Researcher: The target is a bacterial phenylacetic acid degradation protein.

Target sequence: MDGSGFFAKIVRGELPQAPIATLLGWKFVDFDAEQQVIKVEMQARPEFLNPAGLIHGGMLAAMLDETLSPALAATLGPGEFAPTLEIKVNFVSPAKVGRIFGTGRIVSRGRSICFLEGQLHDEQATLLATGSATSKIGRSR

Starting nanobody sequence: QLQLVESGGGLVQAGGSMRLSCAASRNIRIDVMGWHRQAPGKQRELVAKILDDYTYYADSVKGRFTISRDNTKNTVYLQMNSLKVEDTAVYYCAAQPFLSPDLYWGQGTQVTVSS

Predicted starting complex, target first:
Amino acid sequence: MDGSGFFAKIVRGELPQAPIATLLGWKFVDFDAEQQVIKVEMQARPEFLNPAGLIHGGMLAAMLDETLSPALAATLGPGEFAPTLEIKVNFVSPAKVGRIFGTGRIVSRGRSICFLEGQLHDEQATLLATGSATSKIGRSR
Amino acid sequence: QLQLVESGGGLVQAGGSMRLSCAASRNIRIDVMGWHRQAPGKQRELVAKILDDYTYYADSVKGRFTISRDNTKNTVYLQMNSLKVEDTAVYYCAAQPFLSPDLYWGQGTQVTVSS
Repeated sequence: MDGSGFFAKIVRGELPQAPIATLLGWKFVDFDAEQQVIKVEMQARPEFLNPAGLIHGGMLAAMLDETLSPALAATLGPGEFAPTLEIKVNFVSPAKVGRIFGTGRIVSRGRSICFLEGQLHDEQATLLATGSATSKIGRSR
Repeated sequence: QLQLVESGGGLVQAGGSMRLSCAASRNIRIDVMGWHRQAPGKQRELVAKILDDYTYYADSVKGRFTISRDNTKNTVYLQMNSLKVEDTAVYYCAAQPFLSPDLYWGQGTQVTVSS
């Protein structure tokens, strides 16, 4: 992970993480620069429950976005940013309150367009969701 | 083209121990790996699975079986202690590849626990 980007500063505690990361209990676990794979941990909170007592799909989608976006962010240099253009999620298994683990990978990084994919598991290694995203790399200036 | 090859099965007396191994044909670092078993006349059931440091065990084997992995050898292990006659089954290694809902299976290895 490049030590000069904003993501590295967040991981080192030199910059505050975004409020959405705090809401999700987001925690950096690992980034494998050779394989371009990120691992993160999050918390599915009781406030995320739907009427059936399962975690709302929209909150799983947010957790997946907070898994995929950091994979790209870990590779960004100074002045670069990469908004998400599209995210698609397949909900595979119902999720309950507890820890949620995200694994994200950069599939392809072109000059300005990046494709990402990833998944969420629970504490019992059950596959909860898979997803893909398209992001656009921009530069200030 | 993931291939899984089990080894280590055989005959063991009740109360004994046995270790199964499953060699994968490629890196399994981001896959969910597991062991299932099928006793005669029964449906195949999950025994244990592992992703990174996270493990799951069926209630019938908790405290007796331990799943582990060695990513440098692309190998998954099942340490089975305090074996019971009811643990007799064909044991299958299984993988759930990254982004796949499907399981890939090994050929199975027989474990027979005699009283």

Modeller: All structures and binding outcomes here are computed predictions, with no experiments behind them.

Researcher: What does the binder mutation F98E do to affinity for the target?

Modeller: It sharply reduces predicted affinity. In the starting binder, F98 in CDR3 lies against the target's strand residues T103, R105, E117, G118 and Q119. With glutamate, the binder has no reliable placement. Trading a broad hydrophobic ring for a negative charge near target E117 probably costs both packing and electrostatic fit.

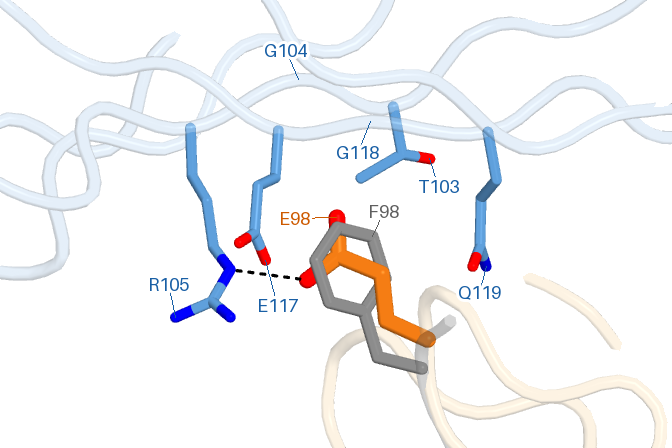
F98E is shown near target T103, R105, E117 and Q119, with the old side chain gray, the new one orange and target residues blue. These views use one predicted model apiece and draw its polar contacts as dashes; a bond that most other predictions lack is treated as absent in the text.

Researcher: Which direction does affinity move with Q96V, also in CDR3?

Modeller: Downward, in the prediction. Binder Q96 rests against target L127, whereas valine finds no lasting contact. Binder K49 also loses its hydrogen bond to the target's A125 backbone, and binder L99 trades packing against target T130 for Q119. The short, branched valine may lack the reach this position needs.

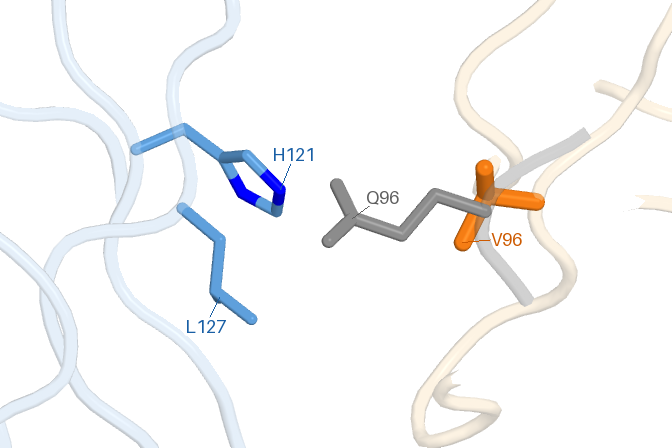
Q96V is shown with target H121 and L127.

Researcher: Is it true that F98Q would leave binding unaffected?

Modeller: No, predicted binding drops steeply. The ring's contacts across the target strands give way to an uncertain binding arrangement. Glutamine is neutral, so charge alone cannot explain the glutamate result. Loss of the phenyl ring is the likelier common cause.

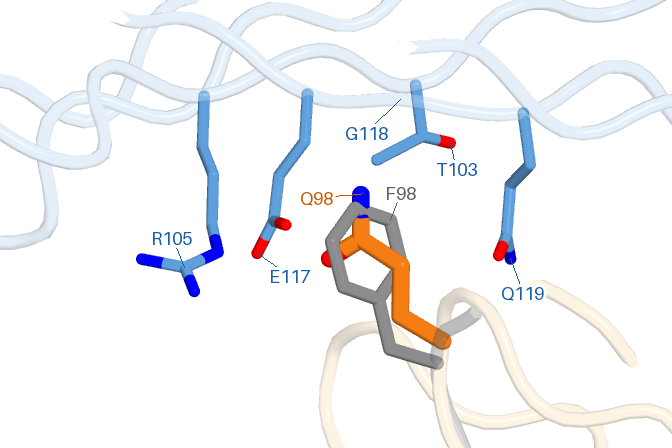
F98Q is shown with target T103, R105, E117, G118 and Q119.

Researcher: If we swap in Q96E, does the binder hold on any differently?

Modeller: Not really. Its predicted hold is about the same, and the parent sequence stays. Glutamate leaves target L127 and only grazes A125, while binder L99 loses its backbone hydrogen bond to target Q119. New packing, including binder F98 against target G104, may compensate. Since valine also loses L127, glutamate's glutamine-like length and polarity may matter more than that contact.

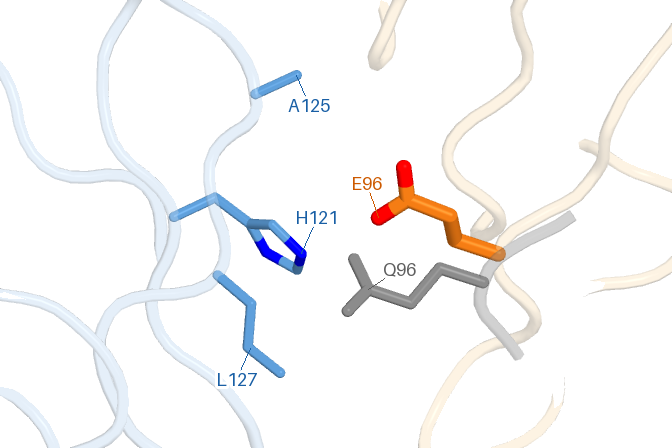
Q96E is shown with target H121, A125 and L127.

Researcher: What does V32L in CDR1 do to the binder's affinity?

Modeller: It lowers the computed affinity. Binder V32 sits against target H121 and A125, but leucine only brushes A125, and the hydrogen bond from binder K49 to that residue's backbone disappears. A larger side chain making less contact suggests a space too tight for it.

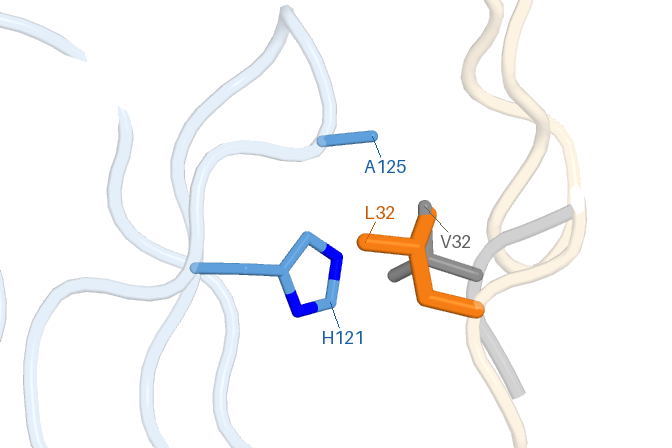
V32L is shown with target H121 and A125.

Researcher: Is the V32W candidate a worse binder than the parent sequence?

Modeller: Yes, it is predicted to bind far worse. Where valine fits against target H121 and A125, tryptophan leaves no dependable model of the complex. Together with leucine, this suggests little room for extra bulk.

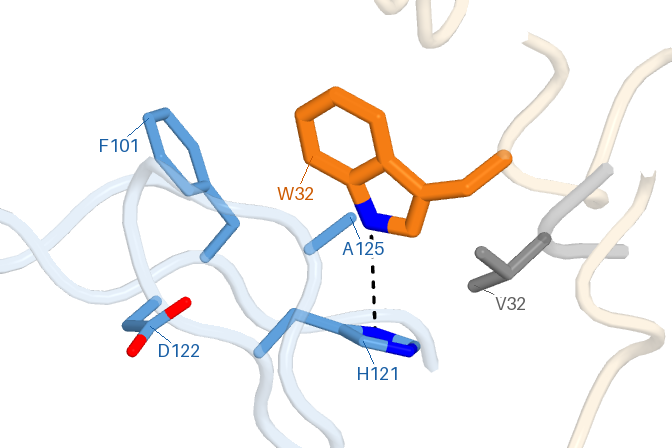
V32W is shown with target F101, H121, D122 and A125.

Researcher: What does F98Y do to affinity?

Modeller: It greatly reduces predicted affinity. Tyrosine adds only a hydroxyl to the ring that lies across target T103, R105 and E117 through Q119, yet the binder can no longer be placed with confidence. The site may accommodate a polar tip poorly, though there are no reliable contacts to show why.

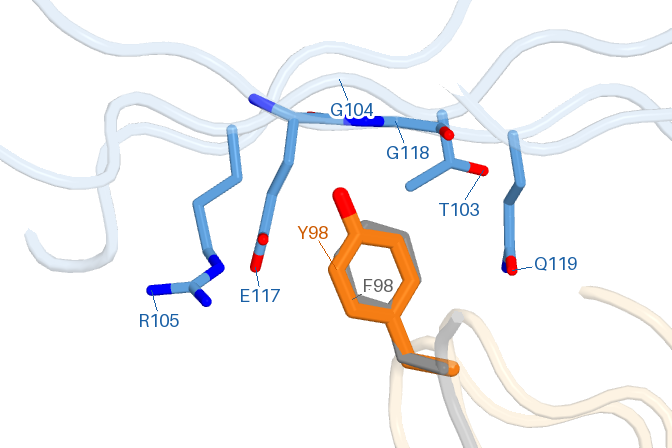
F98Y is shown with target T103, R105, E117, G118 and Q119.

Researcher: Which way does affinity move with Y56T in CDR2?

Modeller: It stays about level in the prediction, so the parent sequence keeps tyrosine. Both side chains lean on target Q124, and threonine adds a hydrogen bond to its backbone. A large ring seems unnecessary beside this target loop.

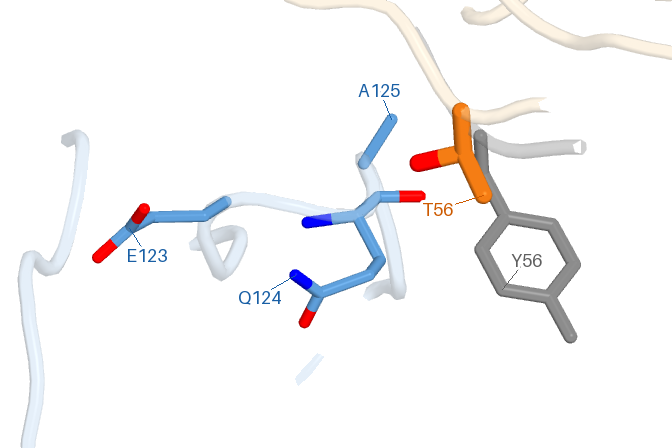
Y56T is shown with target E123, Q124 and A125.

Researcher: Would K49Q, also in CDR2, leave binding unaffected?

Modeller: No, binding is expected to drop. Binder K49 lies against target A125 and donates a hydrogen bond to its backbone. With glutamine, no convincing bound arrangement emerges. Glutamine can also donate hydrogen bonds, so lysine's longer reach or positive charge may be what counts.

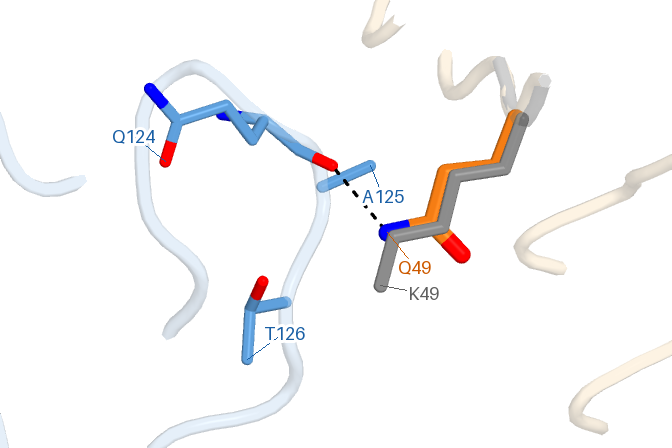
K49Q is shown with target Q124, A125 and T126.

Researcher: With R29Y in CDR1, does the binder hold the target any differently?

Modeller: Yes, it is predicted to hold on better, and this candidate becomes the parent sequence. Arginine forms a salt bridge with target D30 but sits near the like charge of target K39. Tyrosine hydrogen-bonds to D30, packs against target D32, Q35, V37 and K39, and makes a backbone hydrogen bond with K39. Binder I30 also gains contact with target V37, and binder L51 with target F101. Broader packing and relief of repulsion may both contribute.

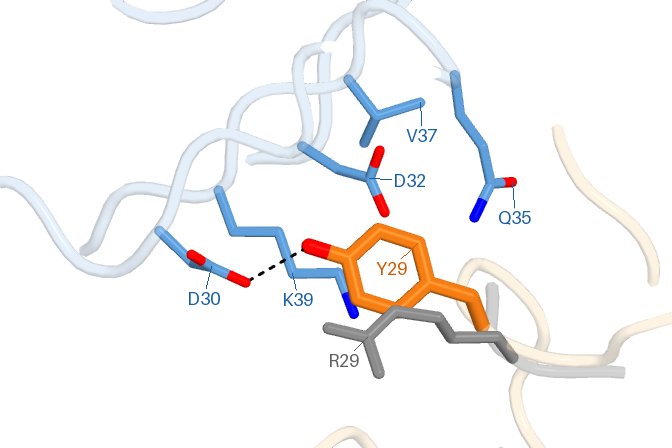
R29Y is shown with target D30, D32, Q35, V37 and K39.

Researcher: What does the neighbouring mutation I30L do to the binder's affinity?

Modeller: It raises modelled affinity and is carried forward with R29Y. Isoleucine touches target V37 and T103, while leucine keeps only V37. Elsewhere, binder K49 gains a hydrogen bond to target T126, and binder Y54 meets target H121. Binder Y29, however, loses its hydrogen bonds and its contact with target D32. The different branching may let the binder settle more favorably, but these mixed changes do not clearly explain the gain.

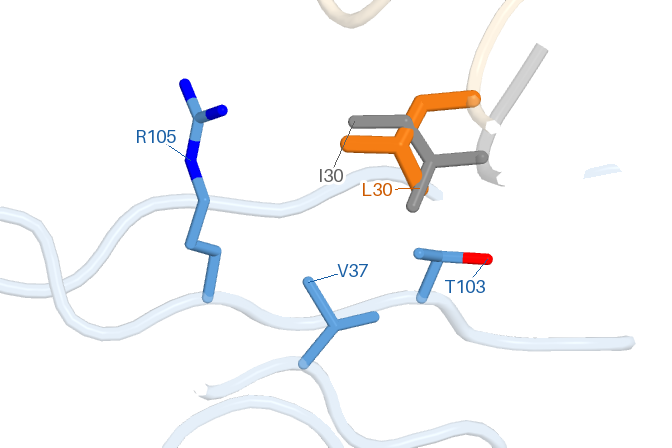
I30L is shown with target V37, T103 and R105.

Researcher: Does Y54N in CDR2 make a worse binder than the parent sequence?

Modeller: No, it is predicted to bind better, and it joins R29Y/I30L in the parent sequence. Tyrosine contacts target F101 and H121. Asparagine keeps both, adds the target loop residues E123 and A125, and hydrogen-bonds to H121. Its compact amide probably fits closer to the loop while giving the histidine a polar partner.

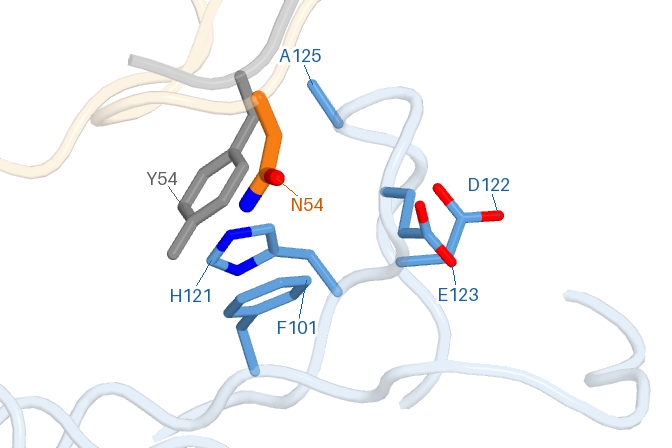
Y54N is shown with target F101, H121, E123 and A125.

Researcher: What does L99F in CDR3 do to affinity?

Modeller: It reduces predicted affinity severely. Leucine lies against target E117, G118 and T130, with a backbone hydrogen bond to Q119. Phenylalanine keeps most of this but exchanges G118 for G131, and binder N54 loses its hydrogen bond to target H121. The bulkier ring may shift the binder, although contacts are also gained elsewhere and the size of the drop is not well explained.

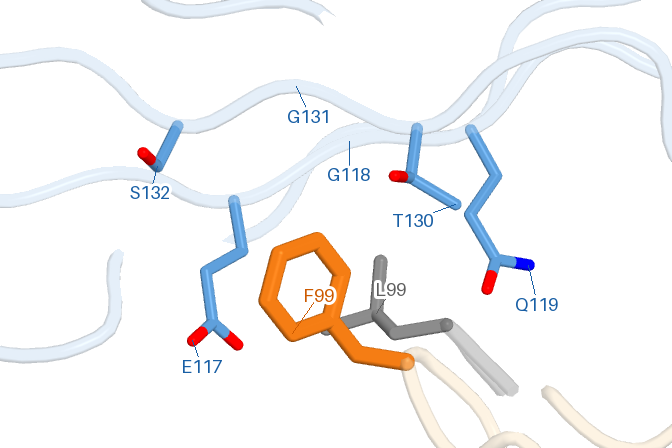
L99F is shown with target E117, G118, Q119, T130 and G131.

Researcher: Which direction does affinity move with F98Y in the current parent sequence?

Modeller: Downward again by prediction, though less steeply than before. Phenylalanine here contacts target T103, R105, G118 and Q119. Tyrosine retains R105 and Q119 and hydrogen-bonds to the target's E117 backbone, but gives up T103 and G118. The bond between binder N54 and target H121 also goes. The new hydrogen bond apparently cannot repay those losses.

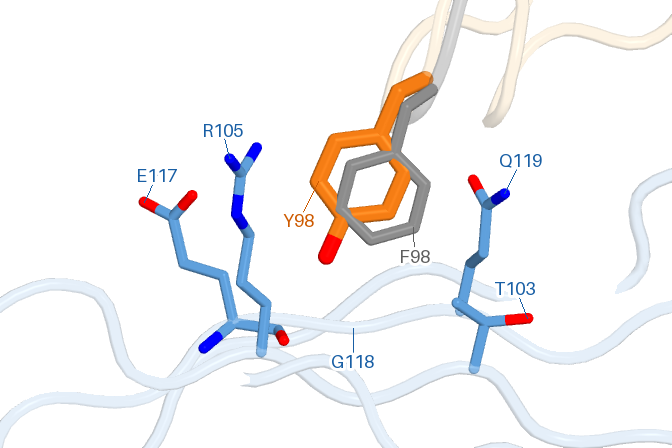
F98Y is shown with target T103, R105, E117, G118 and Q119.

Researcher: Is it true that F98P would leave binding unchanged?

Modeller: No, computed binding falls a long way. Of the ring's target partners, proline keeps just a faint touch on Q119, and binder Q96 comes away from target L127. Proline cannot cover the same surface, and its restricted backbone may also reshape CDR3.

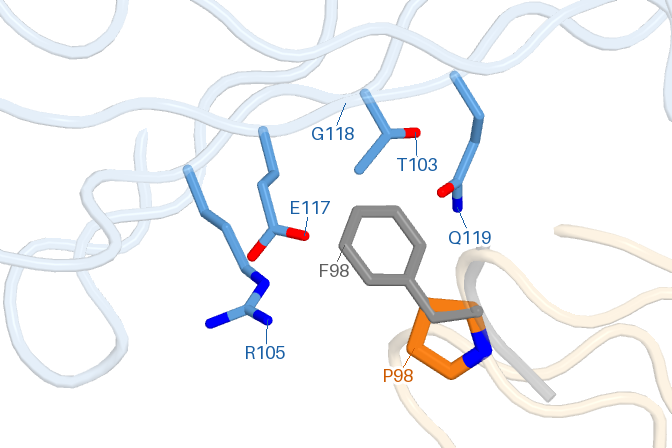
F98P is shown with target T103, R105, G118 and Q119.

Researcher: If we swap in F98H, does the binder's hold change?

Modeller: Yes, its predicted hold is much weaker. Histidine still meets target T103 and Q119 but misses R105 and G118. Packing is also lost between binder N54 and target A125, and between binder Q96 and target L127. A smaller, more polar ring seems a poor substitute for phenylalanine, even though it is aromatic.

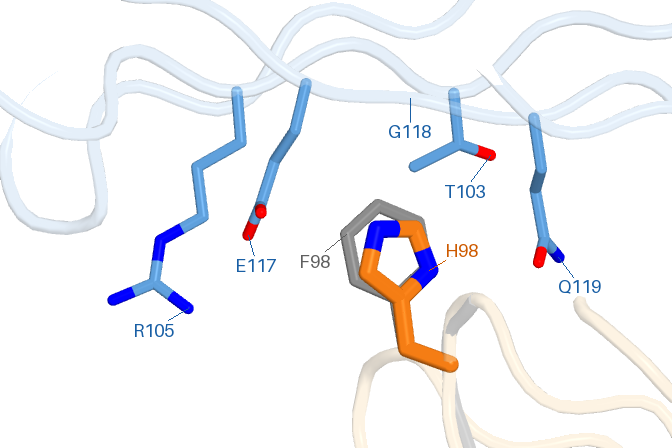
F98H is shown with target T103, R105, G118 and Q119.

Researcher: What does D52P in CDR2 do to the binder's affinity?

Modeller: It lowers predicted affinity drastically. Binder D52 forms a salt bridge with target K39, and proline still touches that lysine but cannot pair with its charge. Binder Y29 also loses contact with K39, and binder N54 loses its hydrogen bond to target H121. Both the missing charge and an altered loop shape could be responsible, and this candidate does not separate them.

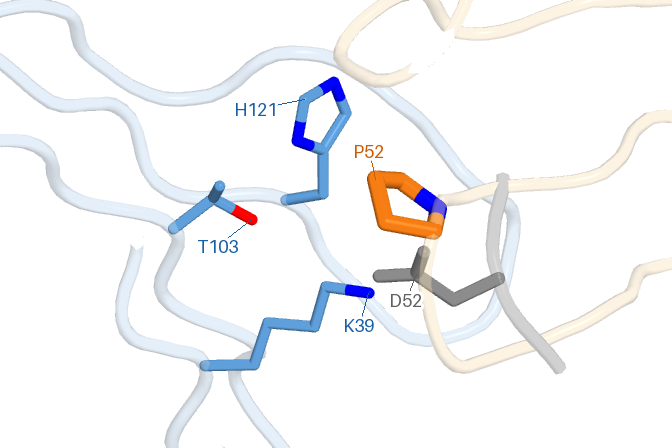
D52P is shown with target K39, T103 and H121.

Researcher: Is the binder worse than the parent sequence after Y29R, which restores the original arginine?

Modeller: No, it is predicted to bind about the same, and tyrosine stays. Its packing against target Q35, V37 and K39 gives way to salt bridges with target D30 and D32, with arginine again near the positive K39. Tyrosine's earlier advantage seems to depend on context, perhaps because its hydrogen bonds disappear with I30L and arginine now also reaches target D32.

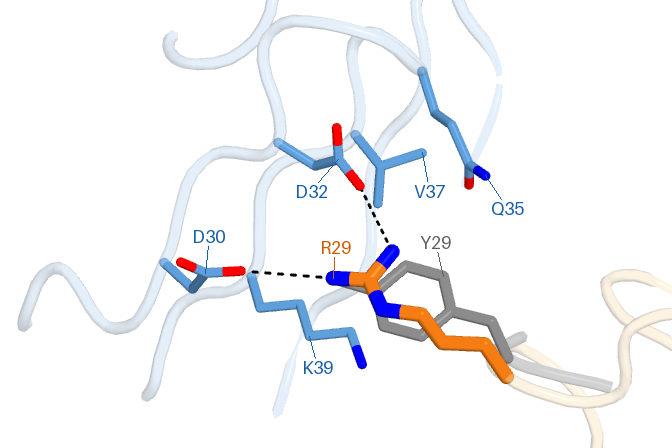
Y29R is shown with target D30, D32, Q35, V37 and K39.

Researcher: Which candidate is best overall?

Modeller: R29Y/I30L/Y54N, which has a confidently modelled interface and is predicted to bind far better than the starting nanobody.

Its sequence is: QLQLVESGGGLVQAGGSMRLSCAASRNIYLDVMGWHRQAPGKQRELVAKILDDNTYYADSVKGRFTISRDNTKNTVYLQMNSLKVEDTAVYYCAAQPFLSPDLYWGQGTQVTVSS

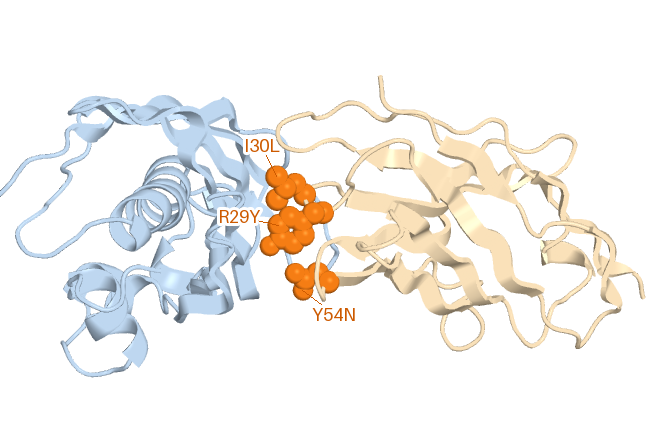
The whole complex is shown with the target pale blue, the binder pale orange and the R29Y/I30L/Y54N side chains as orange spheres.

Researcher: What does this target want from a binder?

Modeller: The predictions favor closely fitted hydrophobic side chains in CDR3, with F98 across target T103, R105, G118 and Q119, and L99 beside target E117, G118 and T130. In CDR2 they favor specific polar partners: acidic D52 for target K39, the small amide of N54 for target H121, and the long, basic K49 for the target loop at A125 and T126. Binder L51 adds packing against H121, though no mutation tests it. In CDR1 they favor L30 against target V37 and a small side chain, valine, at binder position 32.

There is predicted latitude for tyrosine or arginine at binder position 29 once L30 and N54 are present. In the starting sequence, threonine at 56 and glutamate at 96 are also tolerated. The predictions argue against added bulk at binder positions 32 and 99, glutamine at 49, proline at 52 and valine at 96. Most consistently, they argue against replacing F98, even with tyrosine or histidine.